# Swapping side chains on a minibinder against a TetR-like domain protein

The target is a tetracycline repressor-like C-terminal domain-containing protein from the Bacteroidota/Chlorobiota group. Its site is a largely helical surface of aromatic and aliphatic side chains, with charged residues around the rim. The starting binder has 87 residues and three helices.

Target sequence: MKENNTDQITSKIELSLLAAELYQKKGRLSMRDLINKSEISITMIYDLFPNKDALISYAYPSMVFQYWAMIDEIDDFHKLVISEKLGNFIYSMFEMFSDHELFVKDTFTRLVACKGVKSDFADEVSAVYKDFLTRDSNLSITAGLVTRPFFYRWMTSQFIAVIEYWIRDTSTNKERTIGLVDKACSLFEDVLYSELIDKGFDFSKYLYTTLNTTFRDKS

Starting binder: MEEEEEEEEEELDDLYEEILERLIRKNFSRGVKNPGDFVKAWAKARKELLKYKEEYGLSDDDVKSIESIVYLHAAFRPLFREVAREE

Every structure and outcome here is computed by a model, and none is measured in an assay. Each mutant is built from and compared with the current lead, which at first is the starting binder.

## Mutant 1: P35K and I69V

Binder P35, in helix 2, has no lasting contact with the target, while I69, in helix 3, rests against target L145, F150, F151 and W154. The pair gives a predicted gain and becomes the current lead.

K35 reaches target N212, and V69 keeps the aromatic neighbors but leaves L145. The binder repositions, bringing its F38, V39 and Y71 against target L211, Y208 and L207, respectively. Better seating of helix 2 may help, but this mutant cannot divide the credit between the swaps.

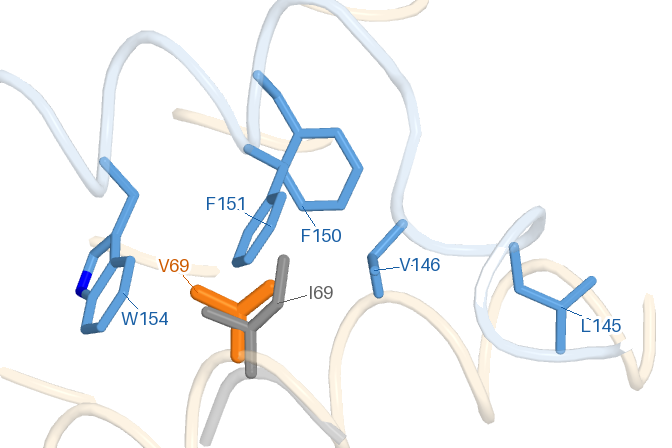
Binder swap I69V near target L145, V146, F150, F151 and W154, with the old side chain gray, the new one orange and target residues blue. In every panel, a dashed line is a polar contact in that particular model; a bond that most other predictions lack is treated as absent in the text.

## Mutant 2: H73L

Binder H73, in helix 3, lies against target W154. Leucine here is predicted to be severely damaging, and the lead stays.

The model cannot place this mutant reliably, so its contacts are unknown. Histidine has a flat ring and can form hydrogen bonds, as it does with W154 in the starting complex. Leucine offers neither feature, which may explain the loss.

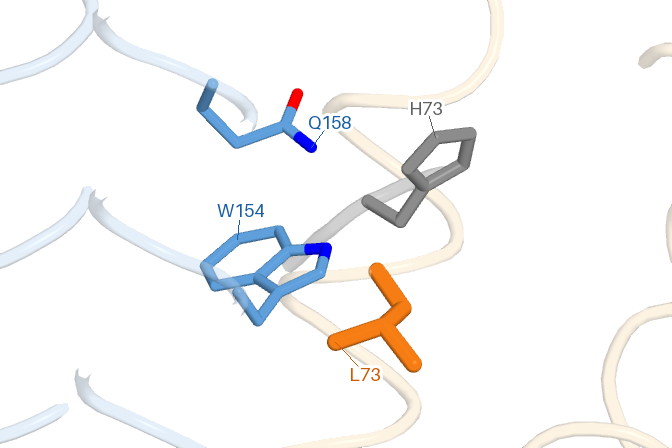
Binder swap H73L beside target W154 and Q158.

## Mutant 3: E82W

Binder E82, late in helix 3, only grazes target K183 and K218. The mutant scores below the current lead and is dropped.

W82 settles against target Y165 and R168, but the binder shifts. Its D14 loses a salt bridge to target R153, L20 leaves target W154, and K35 leaves target N212. Accommodating the large ring seems to cost more elsewhere than it earns locally.

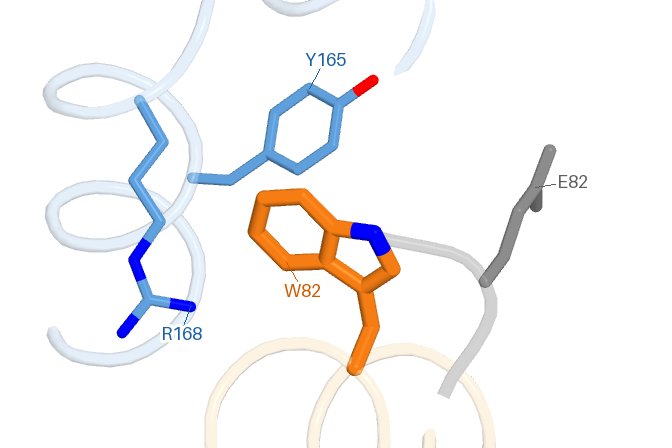
Binder swap E82W with target Y165 and R168, the old binder overlaid on the new pose.

## Mutant 4: L72V and L79Q

Both leucines belong to binder helix 3. L72 nestles among target F151, W154, F188 and V191, and L79 meets target K183 and L187. The result is a large predicted loss, and neither swap is kept.

No trustworthy complex emerges. Valine shortens a side chain in hydrophobic surroundings, and glutamine brings a polar amide near a target leucine. Either or both could be responsible.

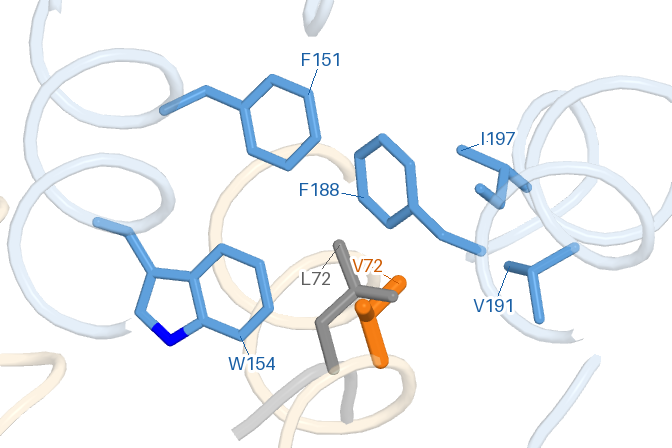
Binder swap L72V among target F151, W154, F188, V191 and I197.

## Mutant 5: D13N

Binder D13, in helix 1, touches target P149 and F150 and hydrogen-bonds to the F150 backbone. Asparagine is computed to be favorable, making this the current lead.

N13 retains only the P149 contact, while binder E17 picks up target F150. These contacts do not explain the gain well. A neutral amide may simply be easier than a carboxylate to shield from water beside nonpolar rings.

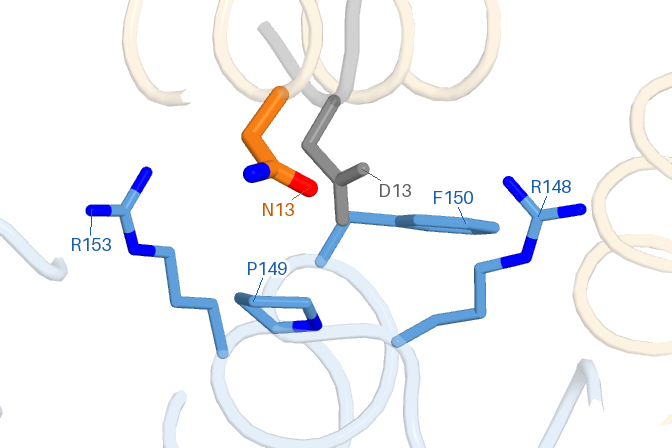
Binder swap D13N near target R148, P149, F150 and R153.

## Mutant 6: Y16E

Binder Y16, in helix 1, leans on target F150. The swap is predicted to be tolerated, with no clear change, so the lead keeps its tyrosine.

E16 still touches F150 and adds a salt bridge to target R148. In this background, the charge pair may roughly offset the missing ring.

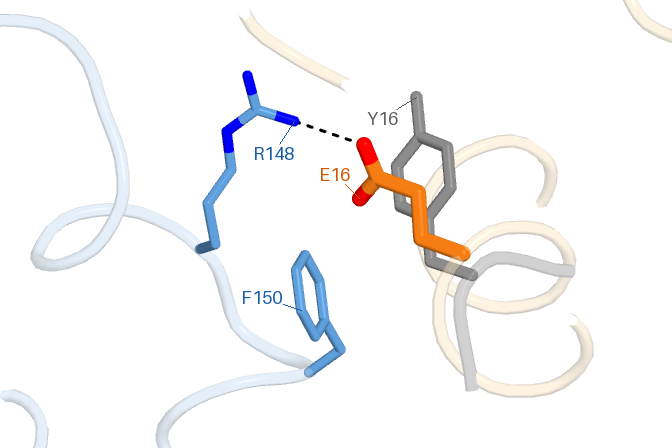
Binder swap Y16E next to target R148 and F150.

## Mutant 7: E17W

Binder E17, also in helix 1, contacts target F150 and forms a salt bridge with target R153. Tryptophan scores about level with the current lead and is not carried forward.

W17 spreads over target V117, R153 and W154, and binder Y16 gains a hydrogen bond to target R148. The broader nonpolar contact plausibly pays for the lost salt bridge, with nothing to spare.

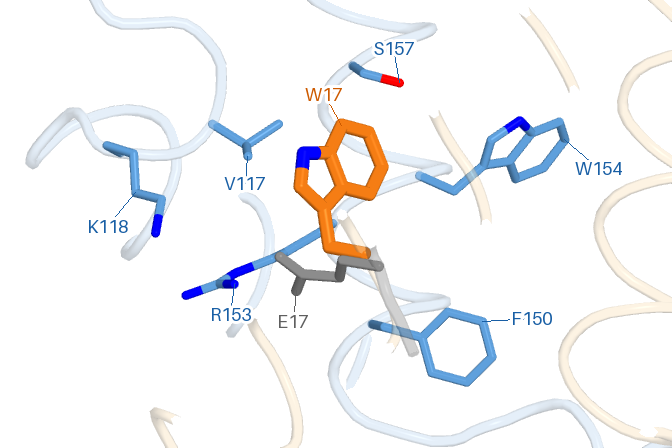
Binder swap E17W with target V117, K118, F150, R153, W154 and S157.

## Mutant 8: A75D

Binder A75, in helix 3, makes only glancing contact with target L187 and L207. Aspartate is computed to be strongly unfavorable and is discarded.

The mutant has no dependable modelled position on the target. The likely problem is a charge pushed between leucines, where it would lose water without finding a partner. A residue with little contact is not necessarily free to change.

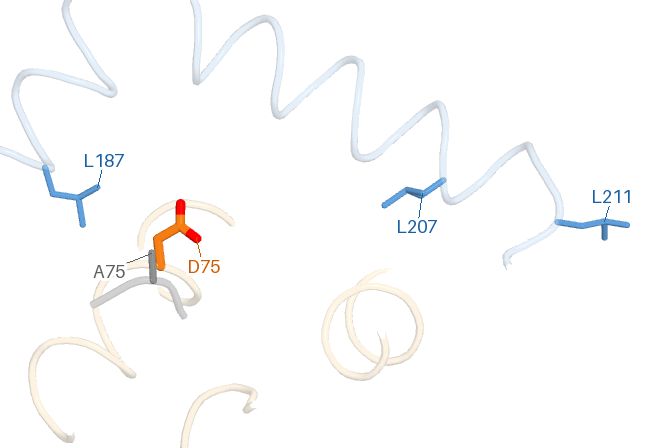
Binder swap A75D facing target L187, L207 and L211.

## Mutant 9: L72V

In the current lead, binder L72 reaches target F151, W154 and V191. On its own, this swap brings a large predicted loss, and leucine stays.

Of those partners, V72 keeps only W154, and binder K64 also loses its hydrogen bond to the backbone of target I197. Valine appears too short to fill the hydrophobic pocket. This could be enough to account for mutant 4, leaving the effect of L79Q unknown.

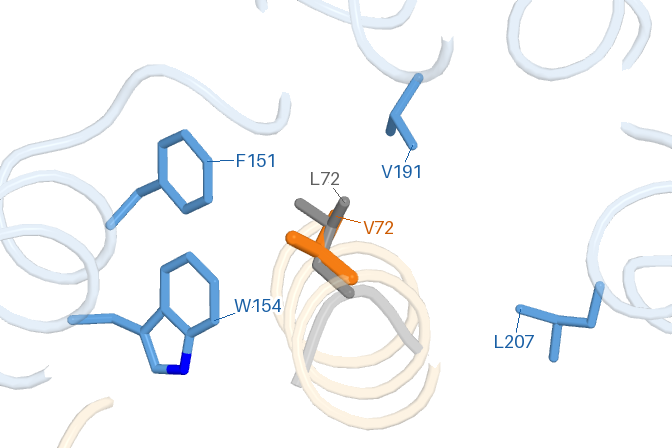
Binder swap L72V against target F151, W154, V191 and L207.

## Mutant 10: K35P

Binder K35 now lies along target Y208, and this swap restores the starting proline. The mutant scores far below the current lead, so lysine remains.

P35 finds no stable partner and the binder moves, separating its Y71 from target F203 and breaking the backbone hydrogen bond between its V83 and target Y165. Lysine's reach probably helps seat helix 2. This supports a role for P35K in mutant 1, while I69V remains untested alone.

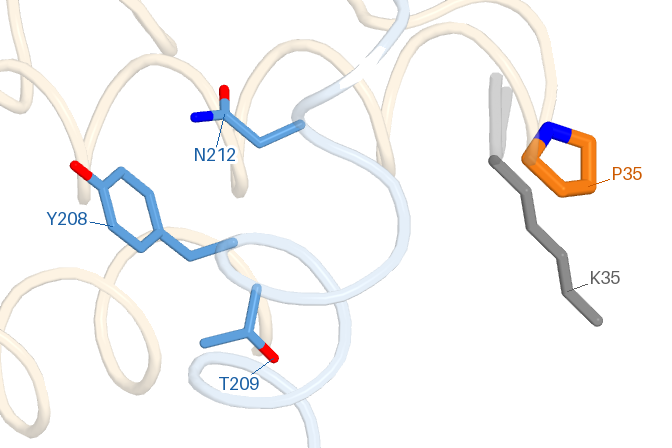
Binder swap K35P near target Y208, T209 and N212.

## Mutant 11: S65L and L79F

In binder helix 3, S65 touches target F150, and L79 touches target K183 and A184. Together the swaps are predicted to be damaging, and the lead is unchanged.

L65 meets target R148 and F150, while F79 meets target V162, L180 and A184. The binder shifts, and helix 1 gives up contacts with target P149, R153 and W154. Added bulk may be displacing it, though the pair cannot show which swap is responsible.

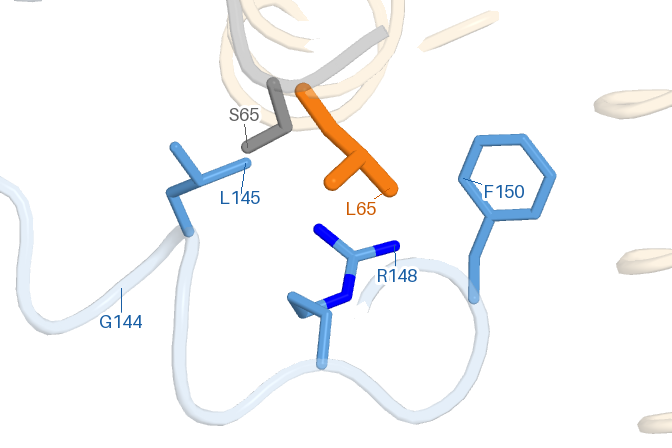
Binder swap S65L with target G144, L145, R148 and F150.

## Mutant 12: S65L

The swap at binder S65, whose small polar side chain touches target F150, now comes alone. It yields a large predicted gain and becomes the current lead.

L65 fits among target V146, R148, F150 and F151, and binder E10 gains a salt bridge to target K118. Leucine probably fills a hydrophobic corner that serine leaves partly empty. The comparison points to L79F as the liability in mutant 11, at least alongside L65.

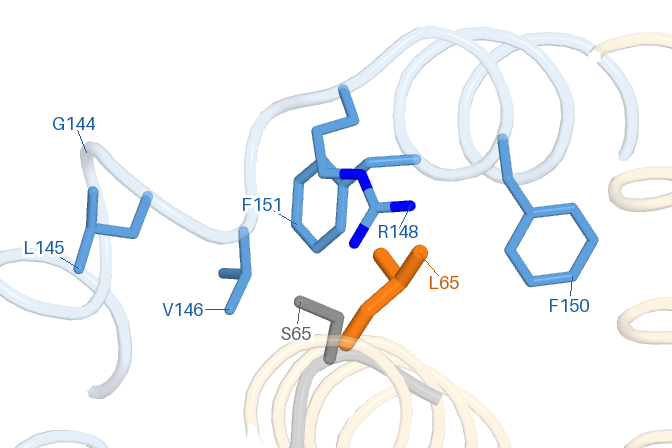
Binder swap S65L among target G144, L145, V146, R148, F150 and F151.

## Mutant 13: Y16E and L79I

Binder Y16 now hydrogen-bonds to target R148 as well as touching F150, and binder L79 sits against target K183 and T214. The combination is computed to be highly unfavorable and is set aside.

E16 pairs with R148 and stays on F150, while I79 trades T214 for target L180. Binder E9, E10 and N13 lose their contacts with target P149, K118 and R153, respectively. A disturbed helix 1 may underlie the loss, but neither swap is isolated here.

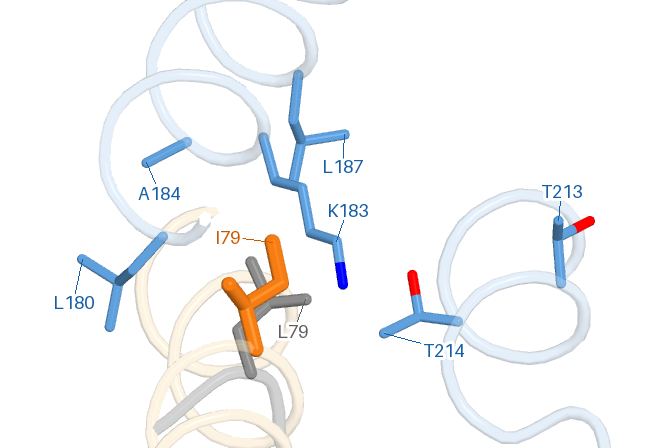
Binder swap L79I near target L180, K183, A184, L187, T213 and T214.

## Mutant 14: N13T and P78N

Binder N13 contacts target F150 and R153, and binder P78, in helix 3, contacts target T214 and F215. The pair is predicted to be tolerated without advantage, so the lead stands.

Both new residues keep the same partners. Elsewhere, binder E9 gains a salt bridge to target R148 while binder E82 loses one to target R216. These positions seem to accept modest neutral replacements, although opposing effects could be cancelling.

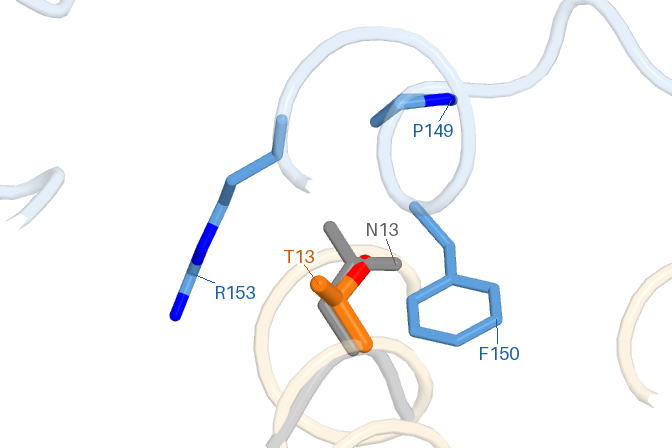
Binder swap N13T beside target P149, F150 and R153.

## Mutant 15: Y16E

This swap returns alone, on a lead in which binder Y16 touches target F150 and hydrogen-bonds to R148. It scores far below that lead and is rejected.

The model gives no reliable arrangement to inspect. The same swap is neutral in mutant 6, before L65 is present. With L65 also against R148 and F150, the tyrosine may have become important to a shared cluster. Y16E could also explain mutant 13, so L79I cannot be judged.

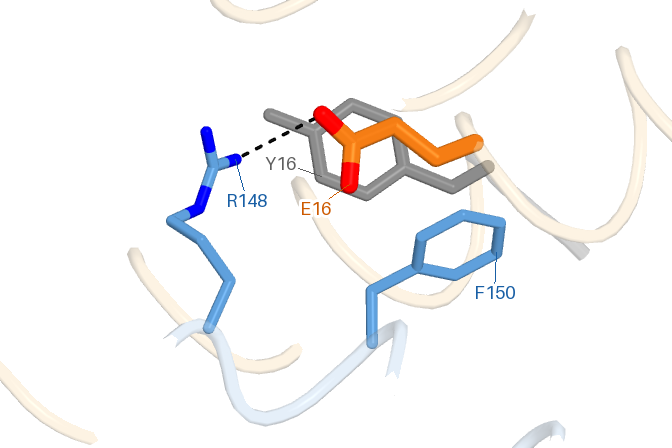
Binder swap Y16E at target R148 and F150.

## Mutant 16: V83I and A84D

Near the end of helix 3, binder V83 touches target Y165, R176 and L180, and its backbone hydrogen-bonds to Y165. Binder A84 just brushes Y165. The mutant scores about the same as the current lead and is not adopted.

I83 keeps those neighbors and adds target G179, but lacks the backbone hydrogen bond. D84 makes its own hydrogen bond to Y165, which may serve as a replacement.

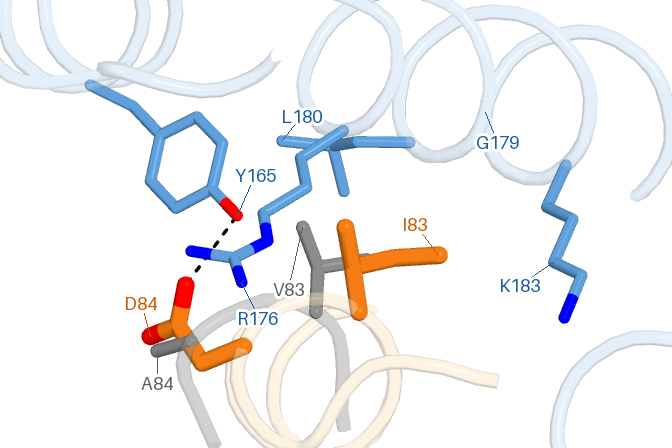
Binder swaps V83I and A84D with target Y165, R176, G179, L180 and K183.

## Mutant 17: D62T

Binder D62, early in helix 3, forms a salt bridge with target R148. Threonine causes a large predicted loss, and aspartate is retained.

T62 hardly reaches R148, and binder E9, E10 and N13 lose the same contacts as in mutant 13. The charge pair may hold the arginine where binder Y16 and L65 can use it, a job a neutral side chain would do poorly.

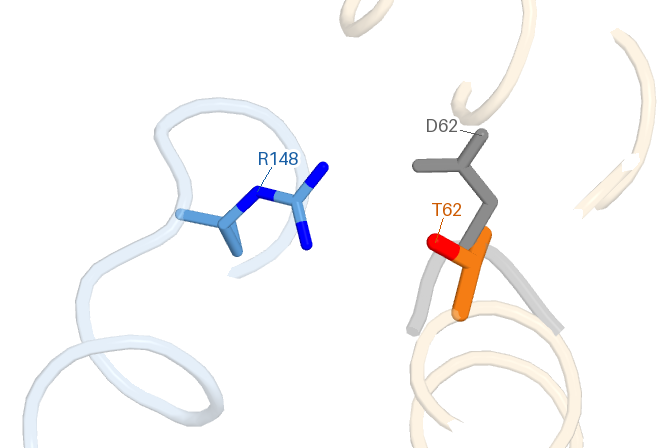
Binder swap D62T opposite target R148.

## Mutant 18: V83I

Binder V83, which touches target Y165, R176 and L180 and hydrogen-bonds to Y165 through its backbone, is here changed alone. The swap is predicted to be very damaging and is not kept.

I83 still meets Y165 and L180, but the hydrogen bond and the R176 contact disappear, as does the salt bridge from binder E82 to target R216. The extra bulk may unsettle the helix end. By comparison, A84D appears to compensate in mutant 16.

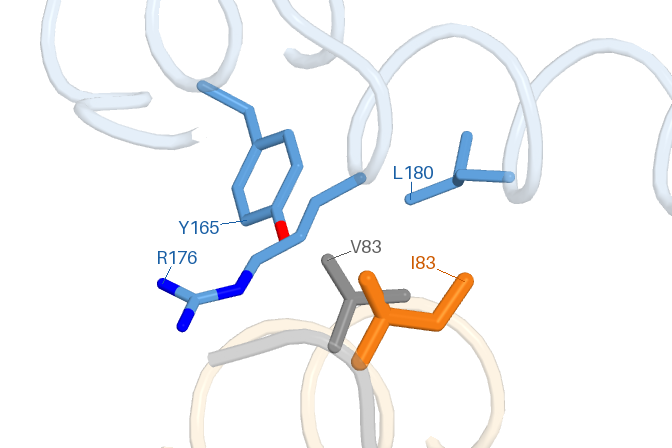
Binder swap V83I against target Y165, R176 and L180.

## What the predictions favor

The best design is mutant 12, carrying D13N, P35K, S65L and I69V. It scores far above the starting binder, and its interface is modelled with confidence.

Final binder: MEEEEEEEEEELNDLYEEILERLIRKNFSRGVKNKGDFVKAWAKARKELLKYKEEYGLSDDDVKLIESVVYLHAAFRPLFREVAREE

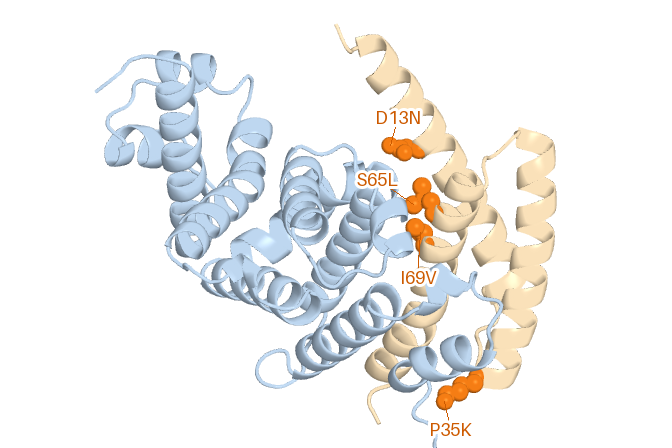
The whole final complex, with the target pale blue, the binder pale orange and side chains that differ from the start as orange spheres.

The predictions favor a hydrophobic face on binder helix 3 that closely fits the patch around target F150, F151 and W154. Leucines at binder positions 65 and 72 supply the needed reach, with V69 between them. Binder H73 is preferred over leucine and hydrogen-bonds to target W154 and Q158 in the final model. Binder Y71, F76 and F80 extend the nonpolar contact, though no swap tests them.

Around that core, the favored binder has an acidic residue at 62 for target R148, tyrosine at 16 once L65 is present, and a neutral polar residue at 13. Lysine at binder position 35 lies along target Y208, L211 and F215, hydrogen-bonds to N212 and pairs with D217. Compact valine suits position 83, beside target Y165, while position 17 accepts either glutamate or tryptophan in the background tested.

The changes to avoid in the binder are a shorter side chain at 72, aspartate at 75, proline at 35 and loss of the charge at 62. Extra bulk is also disfavored toward the end of helix 3, whether phenylalanine at 79, tryptophan at 82 or isoleucine at 83 without D84. A swap predicted to be tolerated needs rechecking whenever its neighbors change.